The site on this DUF3768 domain-containing protein from Brevundimonas posed a mixed chemical problem. Arginines and a lysine lay among acidic residues and exposed aromatic rings, so an antibody Fv had to cover nonpolar surface while accommodating charges of both signs. All structures and binding effects described here were computed, not measured.

Target sequence: MSDDRRARICALNDQLRCNHIGGRIVLTPGVVDRGQAFLLTALDAIRRFDEFNEGCDPYGERDFGAITIGSDRLFWKIDYYDQSLTSAAVDPAEETGCVRVMTVMLAAEY

Starting Fv: VH: EVQLVQSGAEVKKPGESLKISCKGSGYTFTYYFIGWVRQMPGKGLEWMGIIDPDDSVTRYSPSFQGQVTISADKSISTAYLQWSSLKASDTAMYYCARFAGRNPHRGLDIWGQGTMVTVSS VL: DIQMTQSPSTLSASVGDRVTITCRASQSVIGYIAWYQQRPGKAPKLLIYKAYNLQSGVPSRFSGSGSGTEFTLTISSLQPDDFATYYCQHNSPLSPQLTFGQGTKVEIK

Folding the sequences together gives this model.
């Protein structure tokens, strides 16, 4: 049974989001400023995130979400880069040649 | 060279069918989404819809749902925009364009030259 | 859907002028704005993606800024080739419709 390319992209995104494997995690200054306890709570909420639907995930790649920690609204997103970090990855369904980056940010920063 | 080449201009009458094409070259066609954009004469750009040419999954703007068909034939690296029954209000320039990277968040980095469709009695 | 409103609709400018075009979204797009240039009779060309990032091959006189719901495209010193119509488009994952602004025409004064 051949795998759907979209399904492979989702699996790699979930691996990064849930297990912190297969990519890089980048934190914005606002997230860093909140301290380690806040960060761990946010990463746990991102790991548990399951609101992938037509309104929040219209292209079916499981690459974006919003969470709330206390009074702070955060976004997380996954981007796909080539090895030089200058362009989009050619094939995000393949780990070779793709640098997957998850960014965690405060909504207020953006 | 990475490019999208569209089929030539069309002059049609109301009620006729039409299928215009968008052929990709210089890159792996199935790795990138293709979008369609309408521009009525003297007007701005309008988003029509998107296709993943790898599995032909499509999404349409509500204004165009049921009005056109977006399709692709990955064996010949070609996407299509099709009408079953043209109206005079379909007179416009139609562009295909490729999204930068796999998801749409990086914008449309390669555009076809456009296909002018004129529908008049 | 997220509506995109550009201002001004038209501006007149001379070569060498600094030009600023504004795009407002009806809700936050979290920096997912692209800017396009369309010269008369030509297909659009991507200038800026994700609000700030200059597309490869685009001259450095073009720049993007903004956050939340308000974004700008700036041309630091207008050149003859820059007389064109400019469009913003959101590419936000918060909405499935990738709507364009209505356009800003930059005309020679």
């Amino acid at each position: 049974m051949s795998d759907d390319r979209r399904a492979r992209i989702c699996a790699l995104n979930d691996q990064l989001r849930c297990n912190h494997i297969g990519g890089r995690i980048v934190l914005t200054p606002g997230v860093v400023d909140r301290g380690q306890a806040f960060l761990l709570t946010a990463l746990d909420a991102i790991r548990r995130f399951d609101e992938f639907n037509e309104g929040c995930d219209p292209y079916g790649e499981r690459d974006f979400g919003a969470i709330t920690i206390g009074s702070d609204r955060l976004f997380w997103k996954i981007d796909y880069y080539d090895q030089s970090l200058t362009s989009a990855a050619v094939d995000p369904a393949e780990e070779t040649g793709c640098v997957r980056v998850m960014t965690v940010m405060l909504a207020a920063e953006y | 060279e990475v490019q999208l080449v569209q089929s030539g201009a069309e002059v049609k009458k109301p009620g006729e069918s039409l299928k215009i094409s968008c052929k990709g070259s210089g890159y792996t066609f199935t790795y990138y989404f293709i979008g369609w954009v309408r521009q009525m004469p003297g007007k701005g750009l309008e988003w029509m819809g998107i296709i993943d040419p790898d599995d032909s999954v499509t999404r349409y703007s509500p204004s165009f749902q049921g009005q056109v068909t977006i399709s692709a034939d990955k064996s010949i690296s070609t996407a299509y925009l099709q009408w079953s029954s043209l109206k005079a209000s379909d007179t416009a320039m139609y562009y295909c364009a490729r999204f930068a990277g796999r998801n749409p968040h990086r914008g449309l980095d390669i555009w076809g030259q456009g296909t002018m469709v004129t529908v008049s009695s | 859907d997220i509506q995109m409103t550009q201002s001004p609709s038209t501006l007149s400018a001379s070569v060498g002028d600094r030009v600023t075009i504004t795009c407002r979204a009806s809700q936050s797009v979290i920096g997912y704005i692209a800017w396009y240039q369309q010269r008369p009779g030509k297909a659009p060309k991507l200038l800026i993606y994700k609000a700030y990032n200059l597309q490869s091959g685009v001259p450095s006189r073009f720049s993007g800024s903004g956050s939340g719901t308000e974004f700008t495209l700036t041309i630091s010193s207008l050149q003859p080739d820059d007389f064109a119509t400019y469009y913003c488009q959101h590419n936000s994952p918060l909405s499935p419709q990738l709507t364009f602004g209505q356009g800003t025409k930059v005309e020679i004064k």

Numbering ran sequentially along each chain, without an antibody numbering scheme. Binder residues are marked VH or VL. Each candidate was built from, and compared with, the best design so far, called the template.

## Candidate 1: VH R102V

In CDR-H3, VH R102 formed a salt bridge with target E61 and lay against I9, Y80 and P92, close to the like charge of R6. With valine there, predicted binding was essentially unchanged, and the template was kept.

Valine retained only the contact with target P92, and there were shifts elsewhere, including new contacts from VH D52 and D54 to the target's N-terminus. Relief from charge repulsion may have offset the lost salt bridge and packing.

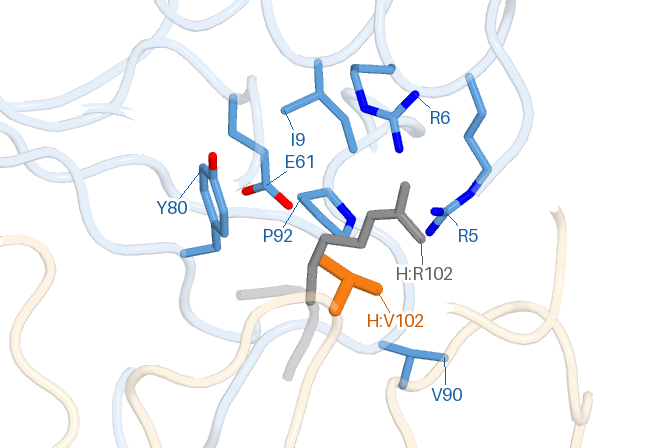
VH R102V near target R6, E61, Y80 and P92, with the old side chain gray, the new one orange and target residues blue. The close-ups each come from a single predicted structure, whose polar contacts are dashed; the text counts only contacts that most of the models share.

## Candidate 2: VH D54E

VH D54, in CDR-H2, rested against target R5 and formed a salt bridge with it, near the acidic D4. Lengthening it to glutamate gave a large predicted loss.

The model could not place this candidate reliably. Since the charge was conserved, side-chain length or the loop's preference for aspartate probably mattered.

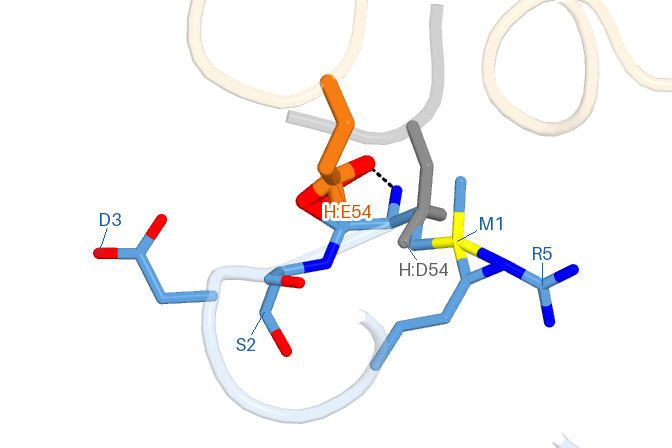
VH D54E with target M1, S2, D3 and R5.

## Candidate 3: VH R59W/VL L94N

VH R59 lay against target P58 and hydrogen-bonded to its backbone, while VL L94 in CDR-L3 touched target F64. The edited Fv was far less likely to bind, by the model.

No dependable binding geometry emerged. Tryptophan could have broken the hydrogen bond, and asparagine offered a phenyl ring a poor nonpolar partner, but the two effects were not separated.

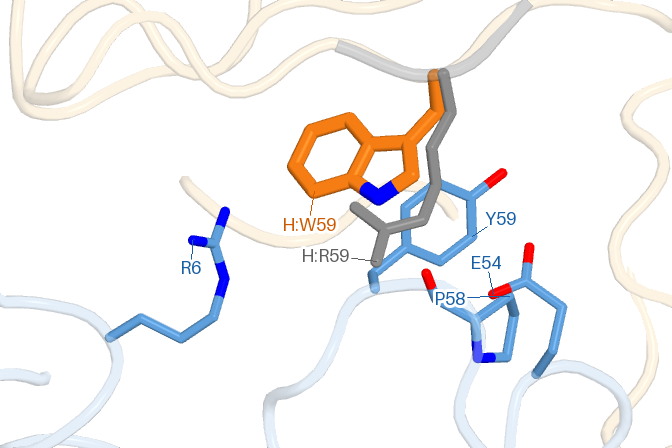
VH R59W near target E54, P58 and Y59, with the candidate laid onto the template's pose.

## Candidate 4: VH R102Y/VL P93R

These edits replaced the arginine paired with target E61 and a CDR-L3 proline that sat against target F64. Together they were predicted to weaken binding sharply.

The complex was too uncertain to interpret. Valine had shown that VH R102 was replaceable, so the trouble may have been tyrosine's bulk or the exchange of a rigid proline for a flexible, charged residue.

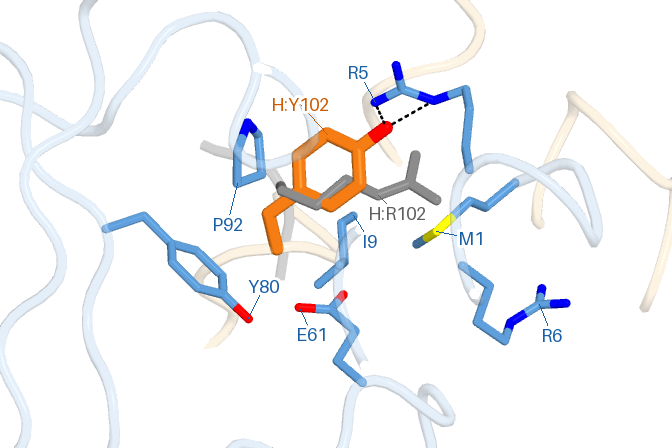
VH R102Y among target R5, R6, I9, E61, Y80 and P92.

## Candidate 5: VH G101L/R106K

Both positions were in CDR-H3, where VH G101 grazed target A88 and VH R106 rested on it. The result was a large predicted loss.

No trustworthy contacts could be read. Glycine permits backbone angles that leucine disfavors, so the loop may have been distorted, although a cost from lysine could not be excluded.

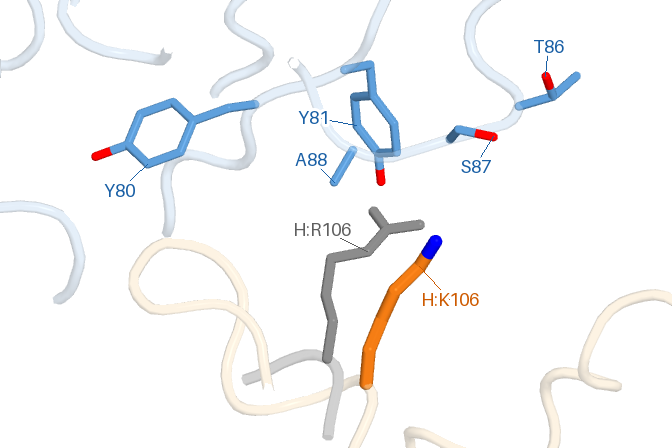
VH R106K beside target Y81, T86, S87 and A88.

## Candidate 6: VH D52W/R59Y

VH D52 made a salt bridge with target R6, and VH R59 held the backbone of target P58. With aromatic rings at both positions, the Fv was predicted to bind much more weakly.

Its placement was unresolved. Added nonpolar surface presumably could not repay the loss of charge pairing and hydrogen bonding, though neither edit was tested alone.

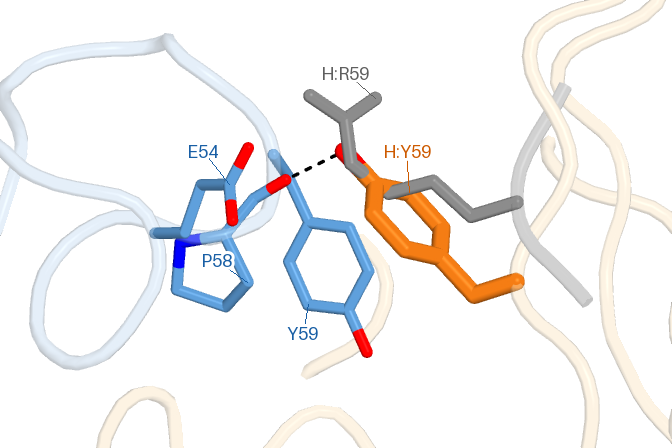
VH R59Y with target E54, P58 and Y59.

## Candidate 7: VH Y32F/VL P93F

VH Y32 in CDR-H1 only brushed target V90, whereas VL P93 leaned on target F64. Placing phenylalanine at both was predicted to impair binding.

The model settled on no clear arrangement. Losing the tyrosine hydroxyl may have mattered, or a large ring may have fitted poorly where proline had shaped the loop.

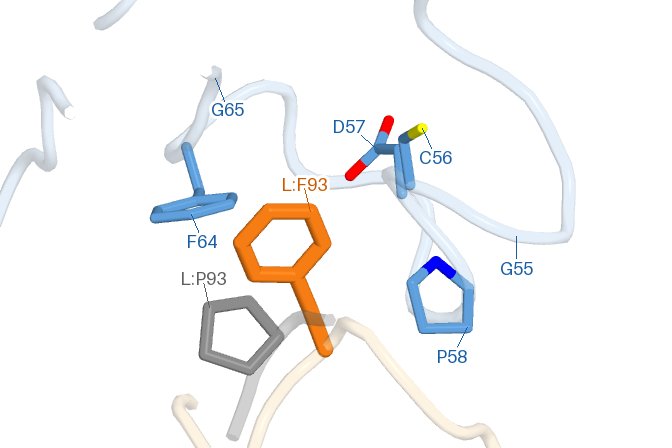
VL P93F near target D57, P58 and F64, with the candidate superposed on the template's pose.

## Candidate 8: VH D54Y

This edit put an aromatic ring in place of the aspartate paired with target R5. It brought a predicted loss, though a smaller one than glutamate had.

The binding mode was uncertain. Both a longer acid and a neutral ring had now fared worse, suggesting that the position suited a short side chain. The contacts did not explain why tyrosine cost less.

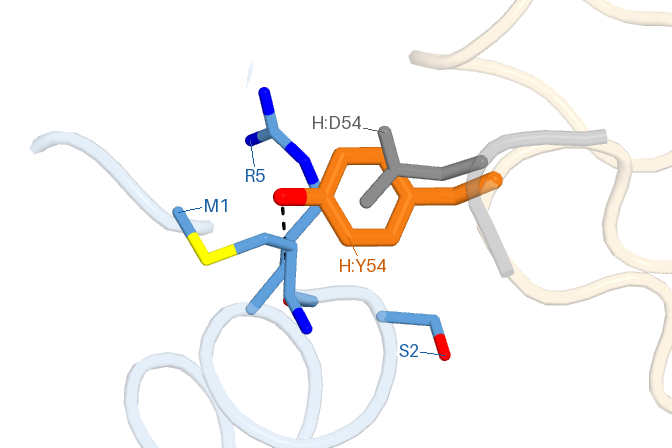
VH D54Y beside target M1, S2 and R5.

## Candidate 9: VH Y31V/D55Q

VH Y31 spread across target R5, V90 and D91, and VH D55 formed a salt bridge with target R6 near D4. By the model, the candidate was less likely to bind.

It lacked a reliable docked structure. Valine probably could not span the surface that tyrosine covered, and glutamine gave up a charge pair, so either edit could have been responsible.

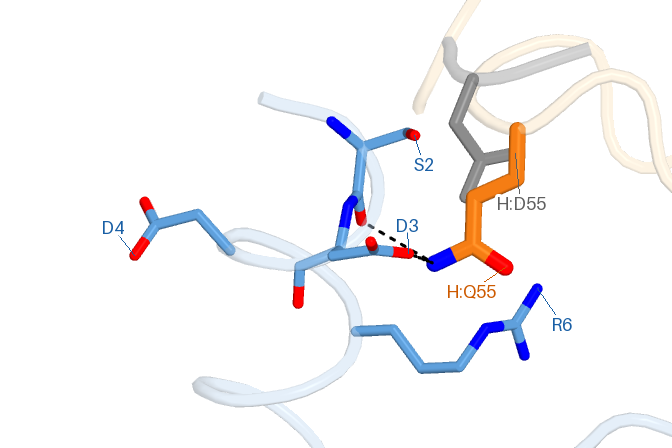
VH D55Q near target D3, D4 and R6.

## Candidate 10: VH N103Y

VH N103, in the middle of CDR-H3, hydrogen-bonded to target D63. Tyrosine at this position was predicted to weaken binding.

New contacts could not be assigned with confidence. Tyrosine can also donate a hydrogen bond, but its hydroxyl lies much farther from the backbone, so this polar spot probably suited the compact amide better.

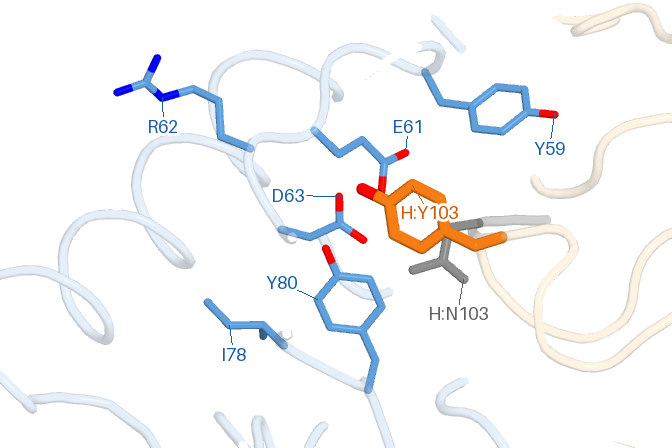
VH N103Y among target Y59, E61, D63, I78 and Y80.

## Candidate 11: VL L94F/L98I

These CDR-L3 leucines each met a target ring, VL L94 touching F64 and VL L98 touching Y59. The paired edits produced a predicted loss.

The model gave no firm orientation. Both replacements remained hydrophobic, which pointed to shape as a possible cause without showing which position was sensitive.

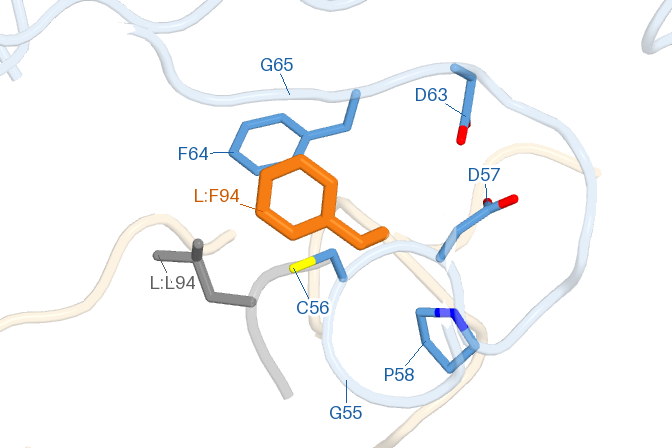
VL L94F near target P58, D63 and F64, with the candidate overlaid on the template's pose.

## Candidate 12: VH V57Y/VL P93V

VH V57 in CDR-H2 made only glancing contact with target R6, and VL P93 sat against target F64. This combination was predicted to impair binding severely.

No credible complex was obtained. The repeated losses with edits at VL P93 hinted that its backbone constraint mattered, but crowding by the new tyrosine was also possible.

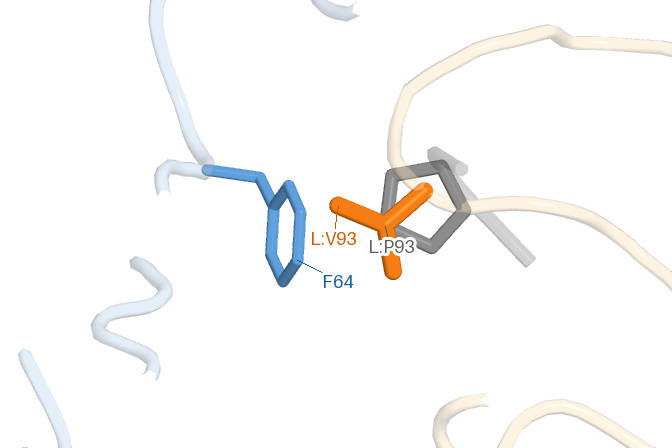
VL P93V beside target F64, with the candidate laid onto the template's pose.

## Candidate 13: VL L98I

Here the leucine against target Y59 was changed to isoleucine on its own. The Fv was predicted to bind more weakly.

Although its placement was doubtful, the comparison showed that this edit sufficed for a loss like that of candidate 11, leaving the effect of VL L94F unknown. Moving the branch nearer the backbone may have spoiled the fit against the ring or the neighboring loops.

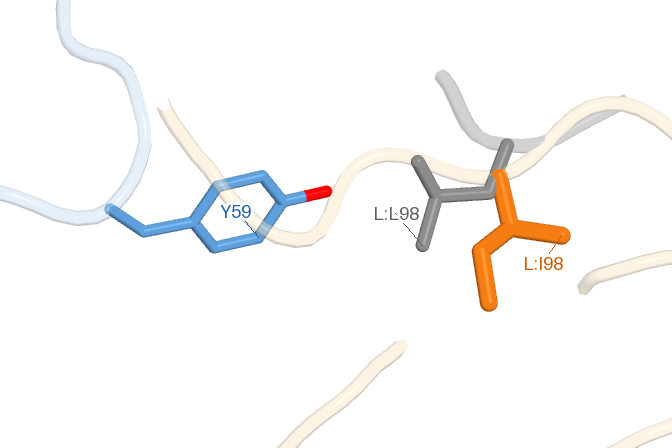
VL L98I next to target Y59, with the candidate superposed on the template's pose.

## Candidate 14: VH R106F

VH R106 rested on target A88 and had no salt bridge to the target. Phenylalanine gave a large predicted gain, and this candidate became the template.

The ring kept the contact with target A88 and extended to Y81 and S87. Elsewhere, VH H105 reached target K77 and VL S28 hydrogen-bonded to the backbone of target Y110, while VL P96 lost its hydrogen bond to target Y59. The uncharged patch probably suited a flat hydrophobic ring better than a cation that was costly to desolvate.

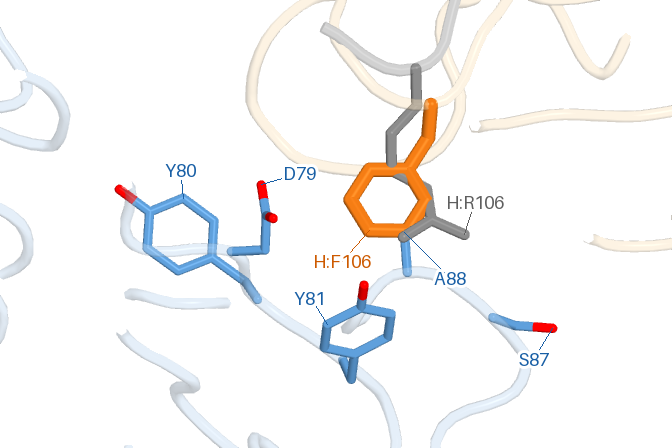
VH R106F with target Y81, S87 and A88.

## Candidate 15: VH V57D/VL I30L

In the new template, VH V57 had no consistent target contact, and VL I30 in CDR-L1 lay against target F75 and Y110. The pair was predicted to strengthen binding, and both edits were carried forward.

VL L30 kept those partners and added target F64 and M105. VH D57 only skimmed target P58, and VH I50 lost contact with target Y59. Better filling of the hydrophobic cluster was a plausible reason, but the aspartate's share was not isolated.

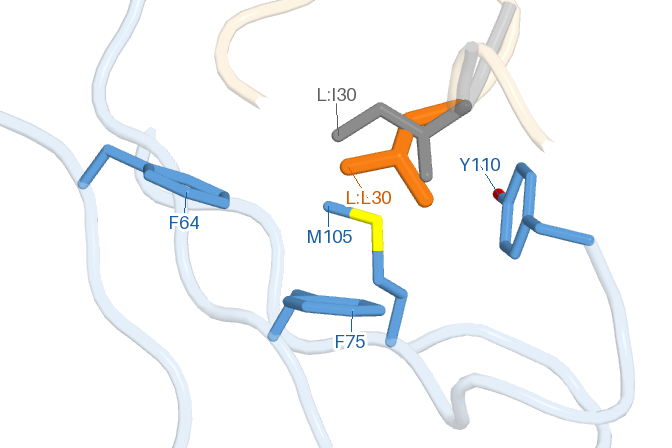
VL I30L among target F64, F75, M105 and Y110.

## Candidate 16: VH P104V/VL Y32F

VH P104 sat against target Y59. VL Y32 touched target K77 and D79 and hydrogen-bonded to the latter. The edited Fv was predicted to bind more tightly, so both edits entered the template.

VH V104 still met target Y59, while VL F32 kept only target K77. VH N103 gained a hydrogen bond to the backbone of target I78, and VH I50 and Y31 recovered contacts with target Y59 and V90, although other heavy-chain contacts lapsed. Removing the proline may have let CDR-H3 settle against the target strand, but neither edit could be credited alone.

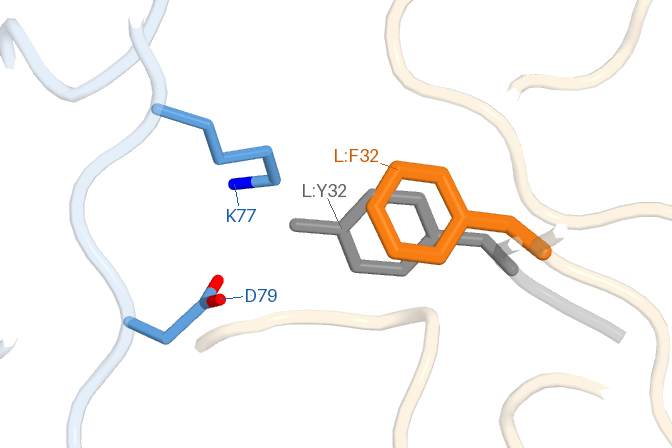
VL Y32F beside target K77 and D79.

## Candidate 17: VH V104P/VL P93I

One edit restored proline in place of the valine against target Y59, and the other replaced VL P93, which now touched target F64 and K77. The candidate was much less likely to bind, by the model, and the template stood.

The complex could not be modelled convincingly. Proline at VH 104 had been tolerated in earlier templates, which cast suspicion on VL P93I, although the reversal may also have contributed.

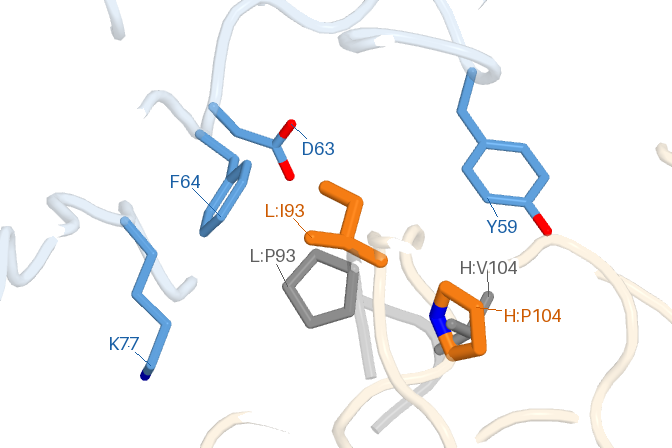
VL P93I and VH V104P with target Y59, D63, F64 and K77.

## What the predictions favored

The best design was candidate 16, carrying VH V57D/P104V/R106F and VL I30L/Y32F. Its interface was modelled with confidence, and it was predicted to bind far more tightly than the starting Fv.

Final Fv: VH: EVQLVQSGAEVKKPGESLKISCKGSGYTFTYYFIGWVRQMPGKGLEWMGIIDPDDSDTRYSPSFQGQVTISADKSISTAYLQWSSLKASDTAMYYCARFAGRNVHFGLDIWGQGTMVTVSS VL: DIQMTQSPSTLSASVGDRVTITCRASQSVLGFIAWYQQRPGKAPKLLIYKAYNLQSGVPSRFSGSGSGTEFTLTISSLQPDDFATYYCQHNSPLSPQLTFGQGTKVEIK

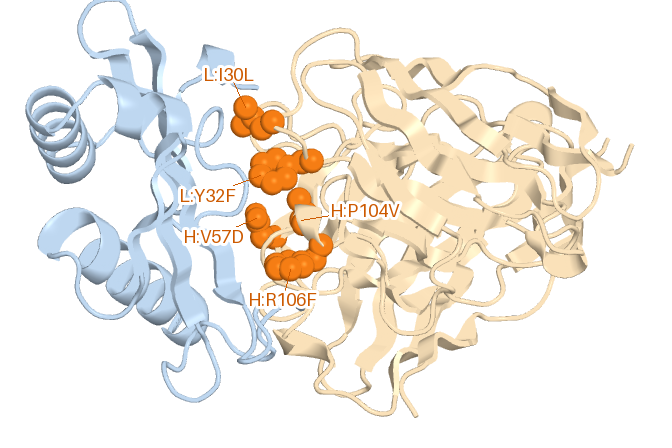
The final complex, with the target pale blue, the binder pale orange and side chains that differ from the start as orange spheres.

The predictions favored well-fitted nonpolar side chains over the target's aromatic patches. The clearest case was phenylalanine at VH 106, against target Y81, S87 and A88. VL L30, P93 and L94 shared the cluster around target F64, VL F32 lay on target K77, and VH F33, I50 and V104 met target Y59. VH Y31 covered target R5, V90 and D91.

Polar parts of the site were matched by charges and hydrogen bonds. VH D52 and D55 paired with target R6, VH R59 with target E54 and the P58 backbone, and VL K50 with target D79. The small amide of VH N103 bonded to the backbone of target I78 and Y80. VH R102 paired with target E61, though valine had served about as well in the starting design.

The predictions argued against larger residues at VH D54 and N103, and against isoleucine at VL L98, even though VH D54 and VL L98 were not among the final design's main contacts. Replacing VL P93 or putting aromatic rings at VH D52 and R59 also looked unfavorable, on the weaker evidence of paired edits. Overall, the model favored added hydrophobic contact where a suitable patch lay within reach, with the short polar residues and the loop-shaping VL P93 left in place.